Target, an ATP-binding protein from Chloroflexota (possibly one domain of it): MEQFEICVTSELTNLASIAEFVTQRALVAGMNEDQAFEVQMAVDEACTNAIEHAYQGRSDGNVWICCYIEGDDFVVRVTDEGQPFDPSIISSPDTKAPLEEREIGGLGLFFMQKLMDSVVFLPGRNRGNQVIMRKSRRTAV

Starting binder, a nanobody: QVQLQESGGGLVQAGGSLRLSCAVSGIAVSSAYMYWYRQAPGKQRELVAIIRNSGRTNYADSAKGRFTISRDNTKNTVYLQMDNLKPEDTAVYYCNALSDDGDYWGQGTQVTVSS

The two are predicted to dock like this:
Amino acid sequence: MEQFEICVTSELTNLASIAEFVTQRALVAGMNEDQAFEVQMAVDEACTNAIEHAYQGRSDGNVWICCYIEGDDFVVRVTDEGQPFDPSIISSPDTKAPLEEREIGGLGLFFMQKLMDSVVFLPGRNRGNQVIMRKSRRTAV
Amino acid sequence: QVQLQESGGGLVQAGGSLRLSCAVSGIAVSSAYMYWYRQAPGKQRELVAIIRNSGRTNYADSAKGRFTISRDNTKNTVYLQMDNLKPEDTAVYYCNALSDDGDYWGQGTQVTVSS
């Protein structure tokens, strides 16, 4: 199983490099440009969540972006070593918390779920978070 | 109830400009992720631009450098400024809002770019 991975610091300026990496991997995996753009946007959101929630804006943390193929799926895993957080509080349709208490990135999980076939968020017990996103490589016609 | 109403579409010559508007009621545009999608005849709907509740924006490659998404929180309206239009931009353009209580769509506005 071939996996392709990059590691960047938790700086928003690195989102362009991440977008380029993920888009290239998606196109090589046989996705069309619209599919690759949706993957790129979902990964952008996941990385922004890591920077803003896990690292709380600090620019000295690490973010790993790993891409691989599993069956019919293109898979992207975003990993950080920041503070664990629970996006379900922010993404739950039943939550009544004000947006400022849920932080600005609260709608991000809904956005990722809108673009990807599957989004699984795995907060670490004491440190770090993973989000695993899957999108079918079949032509969306 | 949430309602999105697009306007500003029409016929324009290649190289021209249009400004689309999406008037929103029932939710604040400042509290939602706001999008423009488009659908050309015979094609699947594609994402063109997003403005997040934070104000941060992203664009599809086909729109970068030519299109600008923006919003006016006092008018509760989202805009898509489209410059240097090409015949390939011909499509129905849809406004879309994602909030914590739903995913809402407008009815669309036709943009036709003649060569």

Nothing here has been measured: the structures and the binding effects are all computed predictions. Residues are numbered straight along each chain as shown, not by an antibody scheme.

## Design 1: Y33L and D100T

The starting design is the first baseline. Its Tyr33, in CDR1, hydrogen-bonds to the target's Glu45 and packs against Glu45, Leu107, Gly108 and Phe111. Asp100, in CDR3, forms a salt bridge with the target's Arg102. The two substitutions replace the aromatic ring with a smaller aliphatic chain and the acid with a neutral threonine.

This design is predicted to bind worse, so the baseline stays. Neither new side chain settles into a dependable position. Leucine can't offer tyrosine's ring or hydroxyl, and threonine can't pair with arginine, but the design doesn't separate the two losses.

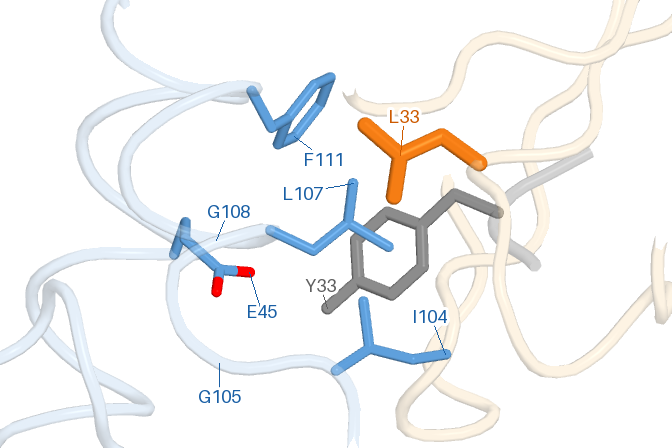
Y33L in close-up, with the old side chain in gray, the new one in orange and target residues including Glu45, Leu107 and Phe111 in blue. Each close-up shows one of several predicted models, with close polar atoms joined by dashes; only those that persist from model to model count as bonds in the text.

## Design 2: L98V

Leu98 sits in CDR3 and packs against two neighbouring aromatics of the target, Phe110 and Phe111. Valine is also hydrophobic, but one carbon shorter.

Predicted affinity decreases, and the baseline is unchanged. The model gives no reliable placement for Val98. A likely reason is size: the shorter side chain has less surface to lay against the two phenylalanines.

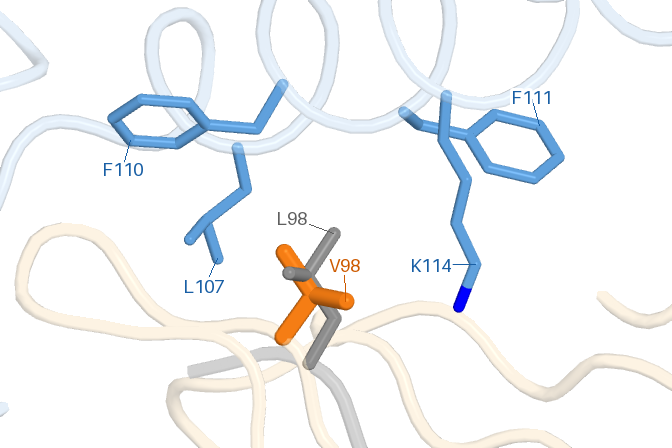
L98V beside the target's Leu107, Phe110, Phe111 and Lys114.

## Design 3: N58V and S99N

Asn58, in CDR2, packs against the target's Met41. Ser99, in CDR3, only grazes Leu107. Here a polar residue becomes a branched hydrophobic one, while a small residue becomes a larger amide.

Predicted affinity is much lower than the baseline's, which remains in place. Neither Val58 nor Asn99 has a trustworthy pose. Valine next to methionine looks reasonable on polarity alone, so the contacts don't explain the size of the drop, nor which substitution causes it.

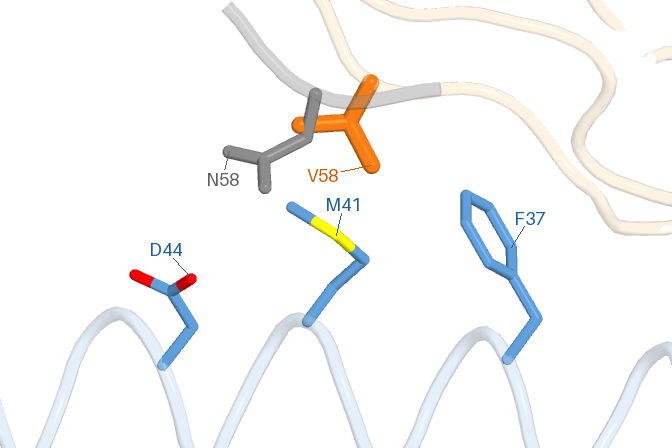
N58V near the target's Phe37, Met41 and Asp44.

## Design 4: Y33E and L98I

Tyr33 is changed again, this time to an acid, which removes its ring from the surface formed by the target's Glu45, Leu107, Gly108 and Phe111. Leu98, packed on Phe110 and Phe111, becomes isoleucine, a side chain of equal size but different branching.

The pair is predicted to bind worse than the baseline, which is kept. The new residues have no clear placement. Glutamate would bring negative charge towards Glu45, a probable penalty, though the pairing leaves the share of each substitution open.

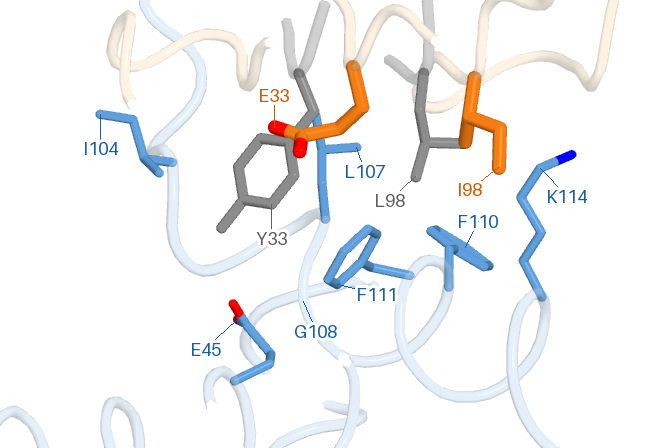
Y33E and L98I, with target residues including Glu45, Leu107, Phe110 and Phe111.

## Design 5: R52D and S54G

Arg52, in CDR2, forms salt bridges with the target's Asp44 and Glu45. Ser54, in the same loop, has no steady contact with the target. The first substitution reverses a charge; the second removes a small side chain.

Binding is predicted to be far worse, and the baseline stands. No dependable pose emerges for either residue. Charge offers a simple inference: an aspartate facing two target acids would replace attraction with repulsion. Any contribution from S54G remains unknown.

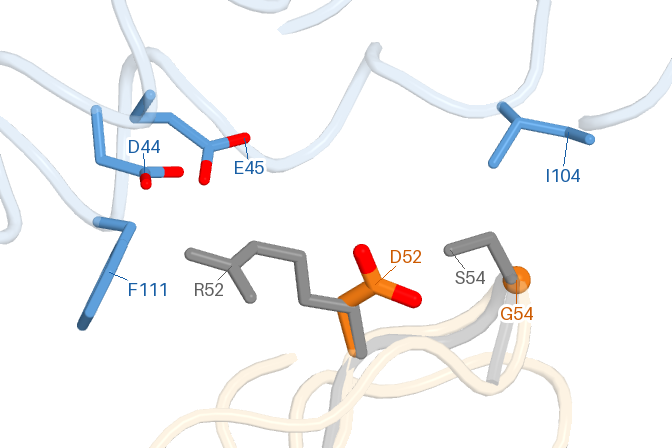
R52D and S54G laid onto the earlier design's pose, near the target's Asp44, Glu45, Ile104 and Phe111.

## Design 6: D100L

This design returns to Asp100 in CDR3, the partner of the target's Arg102, and changes it alone. Leucine gives up the charge and the salt bridge in exchange for a hydrophobic side chain.

It is predicted to bind better and becomes the new baseline. Leu100 now packs against the target's Glu103, Gly106, Leu107 and Phe110. The likely gain is hydrophobic contact, particularly with Leu107 and Phe110, which seems to be worth more here than the lost salt bridge.

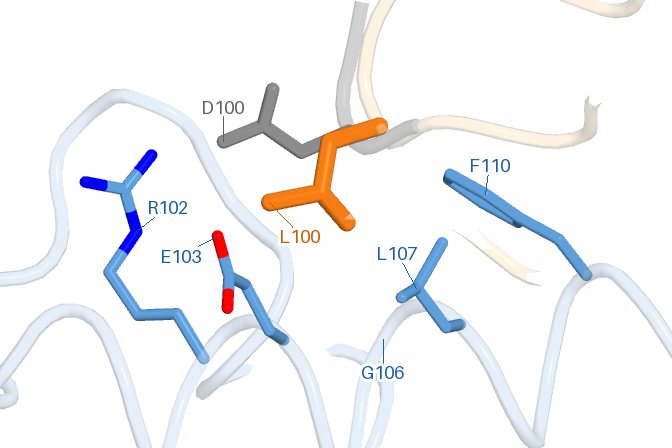
D100L among the target's Arg102, Glu103, Gly106, Leu107 and Phe110.

## Design 7: A28T and N58S

Ala28, in CDR1, has no steady contact with the target. Asn58, in CDR2, packs against Met41. Threonine adds a little bulk and a hydroxyl at the first position, while serine makes the second smaller but keeps it polar.

Predicted affinity increases, and both substitutions join the baseline. Thr28 still has no steady contact, and Ser58 still packs against Met41. With the listed contacts essentially the same, they don't explain the gain, and neither substitution can claim it alone.

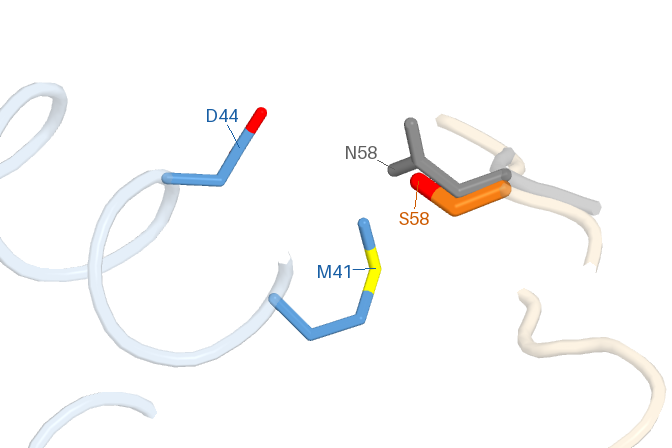
N58S near the target's Met41 and Asp44.

## Design 8: R52K and R56K

Both CDR2 arginines become lysines, which preserves their positive charge. Arg52 bridges to the target's Asp44 and Glu45; Arg56 bridges to Asp44 and hydrogen-bonds to Thr48.

The double substitution is predicted to bind worse, leaving the baseline as it was. Lys52 retains both salt bridges and also packs against Phe111. Lys56 retains Asp44 but loses the hydrogen bond to Thr48. That loss may contribute, since charge is conserved throughout.

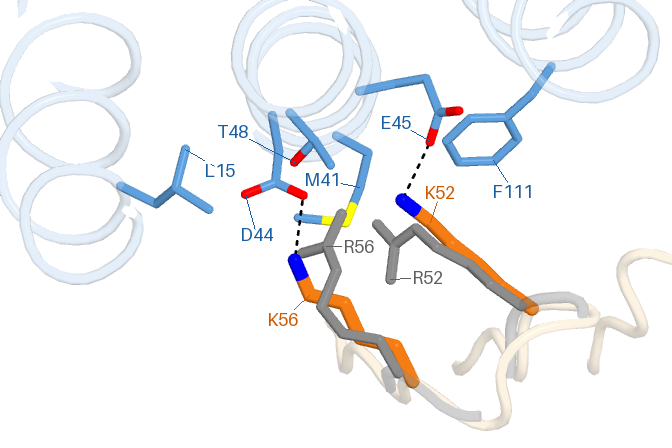
R52K and R56K with target residues including Asp44, Glu45, Thr48 and Phe111.

## Design 9: R56K

Here the lysine at position 56 is tested by itself, with Arg52 intact. At stake are the salt bridge to the target's Asp44 and the hydrogen bond to Thr48.

Predicted affinity is far lower, and the baseline doesn't change. Lys56 has no well-defined pose this time. Losing the polar contact with Thr48 is again a plausible factor, but the contacts don't explain why this single substitution fares worse than the double one.

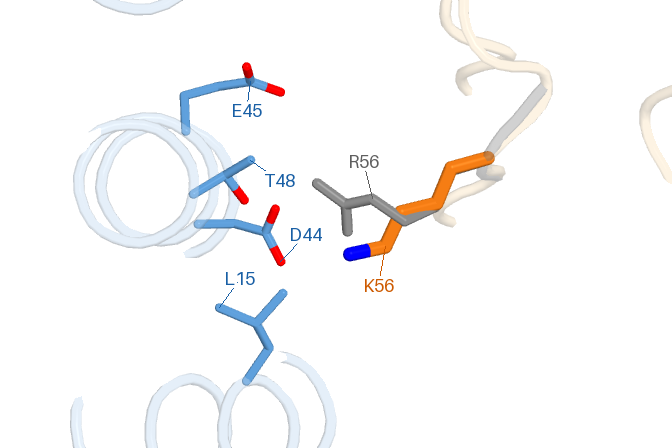
R56K laid onto the earlier design's pose, near the target's Leu15, Asp44, Glu45 and Thr48.

## Design 10: S31D and R56K

Ser31, in CDR1, makes only slight contact with the target's Glu103 and Leu107. It becomes aspartate, while Arg56, with its contacts to Asp44 and Thr48, again becomes lysine.

The model predicts much worse binding, so the baseline is retained. Neither replacement is placed with confidence. An acid near Glu103 could add repulsion, but R56K is present too, and the result can't be assigned to S31D.

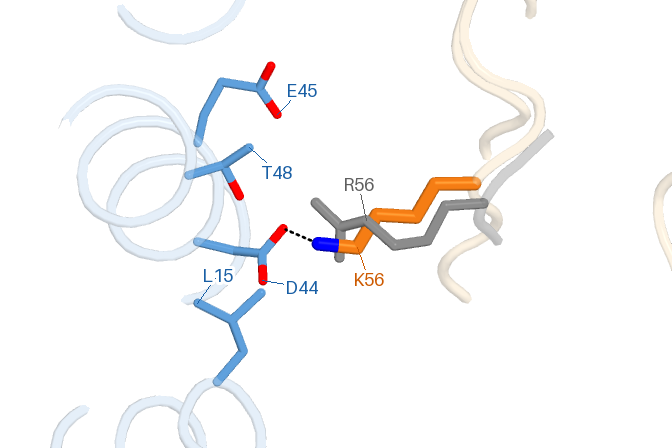
R56K with the target's Leu15, Asp44, Glu45 and Thr48.

## Design 11: S31D and N53D

The aspartate at position 31 returns, now with a second one in CDR2. Asn53 packs against the target's Leu107, and its substitution changes a neutral amide into an acid of similar size.

Predicted affinity falls, and the baseline holds. Asp53 still packs against Leu107, and Asp31 makes slight contact with it, but Leu100 loses its packing on Glu103 and Gly106. Two added negative charges near Glu103 may be unfavourable, though their separate effects are unresolved.

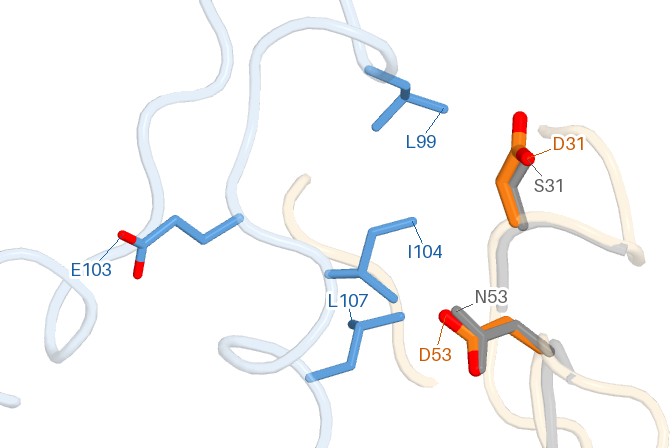
S31D and N53D near the target's Leu99, Glu103, Ile104 and Leu107.

## Design 12: S31D and Y35I

Asp31 appears once more, this time alongside a change at Tyr35. That CDR1 residue packs against the target's Phe111 and Lys114. Isoleucine is smaller and purely aliphatic.

This design is predicted to bind far better, and it becomes the baseline. Ile35 keeps Phe111 but loses Lys114, while Tyr33 gains packing on Gly108 and Leu47 gains Phe111. Asp31 lies near Glu103, a like-charge pairing that should not help by itself. The improved packing around Phe111 is a possible reason, but the gain belongs to the pair.

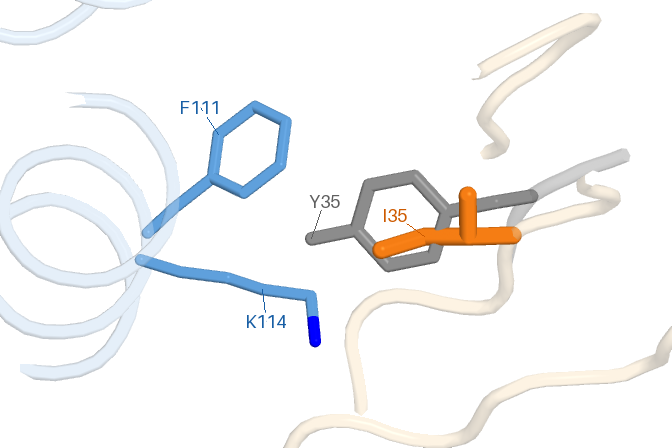
Y35I beside the target's Phe111 and Lys114.

## Design 13: Y33Q and N96Q

Tyr33 still hydrogen-bonds to the target's Glu45 and packs against Glu45, Leu107, Gly108 and Phe111. Asn96, in CDR3, hydrogen-bonds to Lys114. Both become glutamine, which replaces a ring in one case and lengthens an amide in the other.

Binding is predicted to be far worse, and the baseline remains. Neither glutamine finds a dependable pose. Glutamine is polar but lacks an aromatic surface, a likely handicap at position 33. The cost of N96Q can't be separated out.

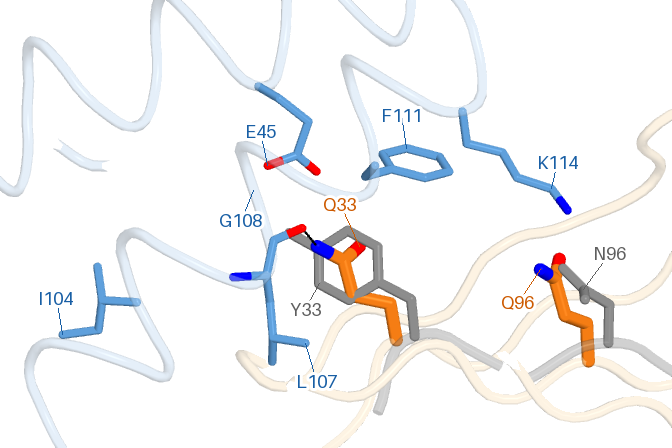
Y33Q and N96Q with target residues including Glu45, Leu107, Phe111 and Lys114.

## Design 14: N53T

Asn53 packs against the target's Leu107 from CDR2. Threonine is slightly smaller, and still neutral and polar.

Predicted affinity is about the same, so the baseline is not replaced. Thr53 makes only slight contact with Glu103 and Leu107. The weaker packing carries no visible cost, which suggests that Asn53 contributes little through this contact.

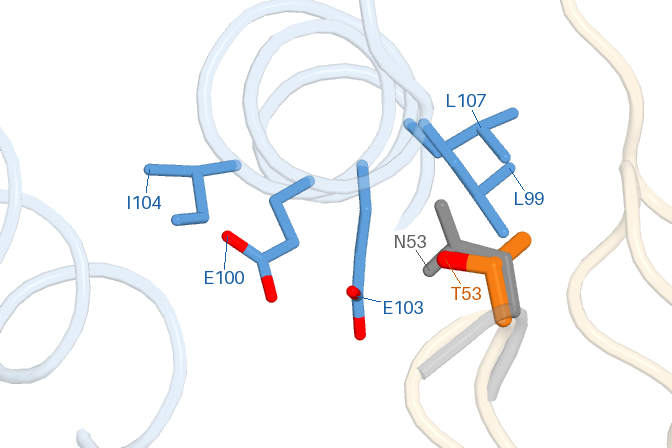
N53T near target residues including Glu100, Glu103 and Leu107.

## Design 15: L98I

Isoleucine at position 98 is now tested without a partner. The leucine it replaces packs against the target's Phe110 and Phe111.

The prediction is practically level with the baseline, which stays. Ile98 keeps both phenylalanines and adds contact with Lys114. Leucine and isoleucine are equally large and hydrophobic, which probably explains why they are interchangeable here.

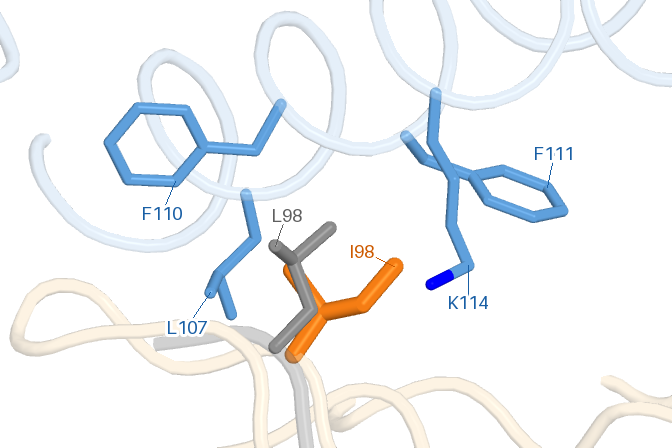
L98I with the target's Leu107, Phe110, Phe111 and Lys114.

## Design 16: Y33F

Phenylalanine keeps tyrosine's ring but not its hydroxyl, so this substitution tests the hydrogen bond to the target's Glu45 separately from the packing on Glu45, Leu107, Gly108 and Phe111.

No clear change in affinity is predicted, and the baseline is kept. Phe33 preserves all of the packing, and Arg56 gains a salt bridge with Glu45. The ring therefore appears to matter more than the hydroxyl, although the new salt bridge may hide a small loss.

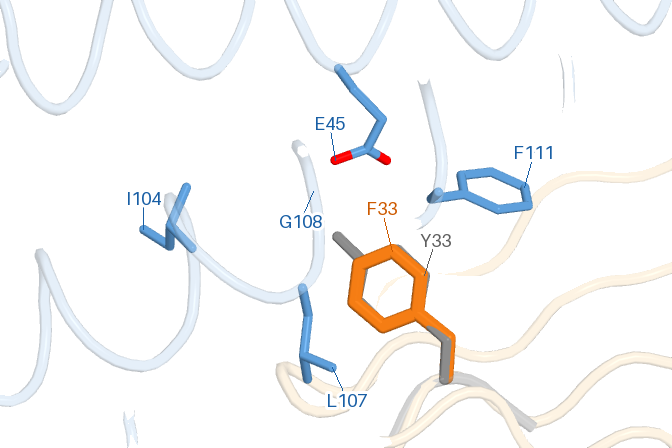
Y33F among the target's Glu45, Ile104, Leu107, Gly108 and Phe111.

## Design 17: R56K

Lysine is tried again at position 56. In the current baseline, Arg56 has its salt bridge to the target's Asp44 but no longer shows the hydrogen bond to Thr48.

Predicted affinity is roughly equal, and the baseline stands. Lys56 keeps the Asp44 bridge. Ile35 gains contact with Lys114, while the binder's Asp61 comes near the target's Glu33, a like-charge pairing. With no Thr48 hydrogen bond to lose, the exchange may simply cost less here.

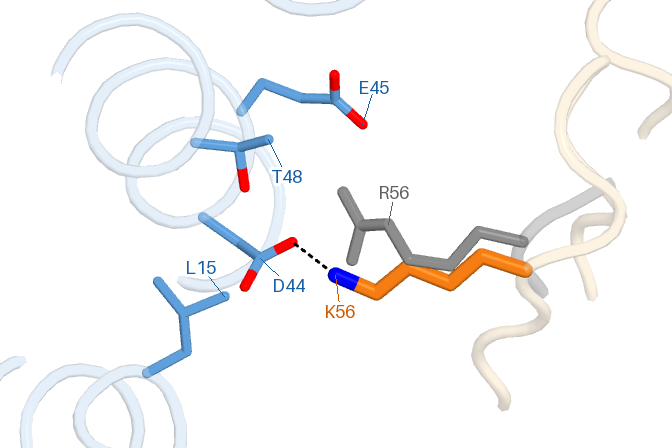
R56K near the target's Leu15, Asp44, Glu45 and Thr48.

## The overall best design

The best design overall is the one that gained S31D and Y35I, on top of D100L, A28T and N58S. It is predicted to bind far better than the starting design.

Final binder: QVQLQESGGGLVQAGGSLRLSCAVSGITVSDAYMIWYRQAPGKQRELVAIIRNSGRTSYADSAKGRFTISRDNTKNTVYLQMDNLKPEDTAVYYCNALSLDGDYWGQGTQVTVSS

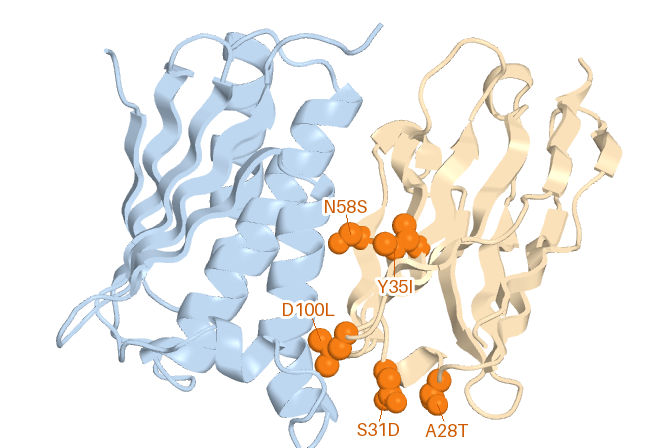
The whole final complex, with the target in pale blue, the binder in pale orange and the side chains that differ from the start as orange spheres.

## What this target wants from a binder

The predictions favor a binder that joins a hydrophobic centre to a positively charged edge. The centre faces the target's Leu107, Phe110 and Phe111. Position 33 favors an aromatic ring: phenylalanine matches tyrosine, while leucine, glutamate and glutamine all appear in weaker designs, each alongside another substitution. Position 98 favors the size of leucine or isoleucine over valine. Position 100 favors leucine over aspartate, and isoleucine at position 35 belongs to the strongest combination.

The edge faces the target's Asp44 and Glu45. Positive charge suits positions 52 and 56, and arginine is the safer choice at 56, where lysine matches it only in the final background. An acid at position 52 is best avoided, although its one test also included S54G.

Other positions call for more caution. Serine at 58 and threonine at 28 improve the prediction together, for no visible reason. Position 53 tolerates threonine. Aspartate at 31 appears in both weak and strong designs, so its value depends on its partners or remains hidden by them. Asn96 and Asp103 both contact the target's Lys114 and are reasonable to keep, but Asn96 was never changed alone and Asp103 was never changed at all.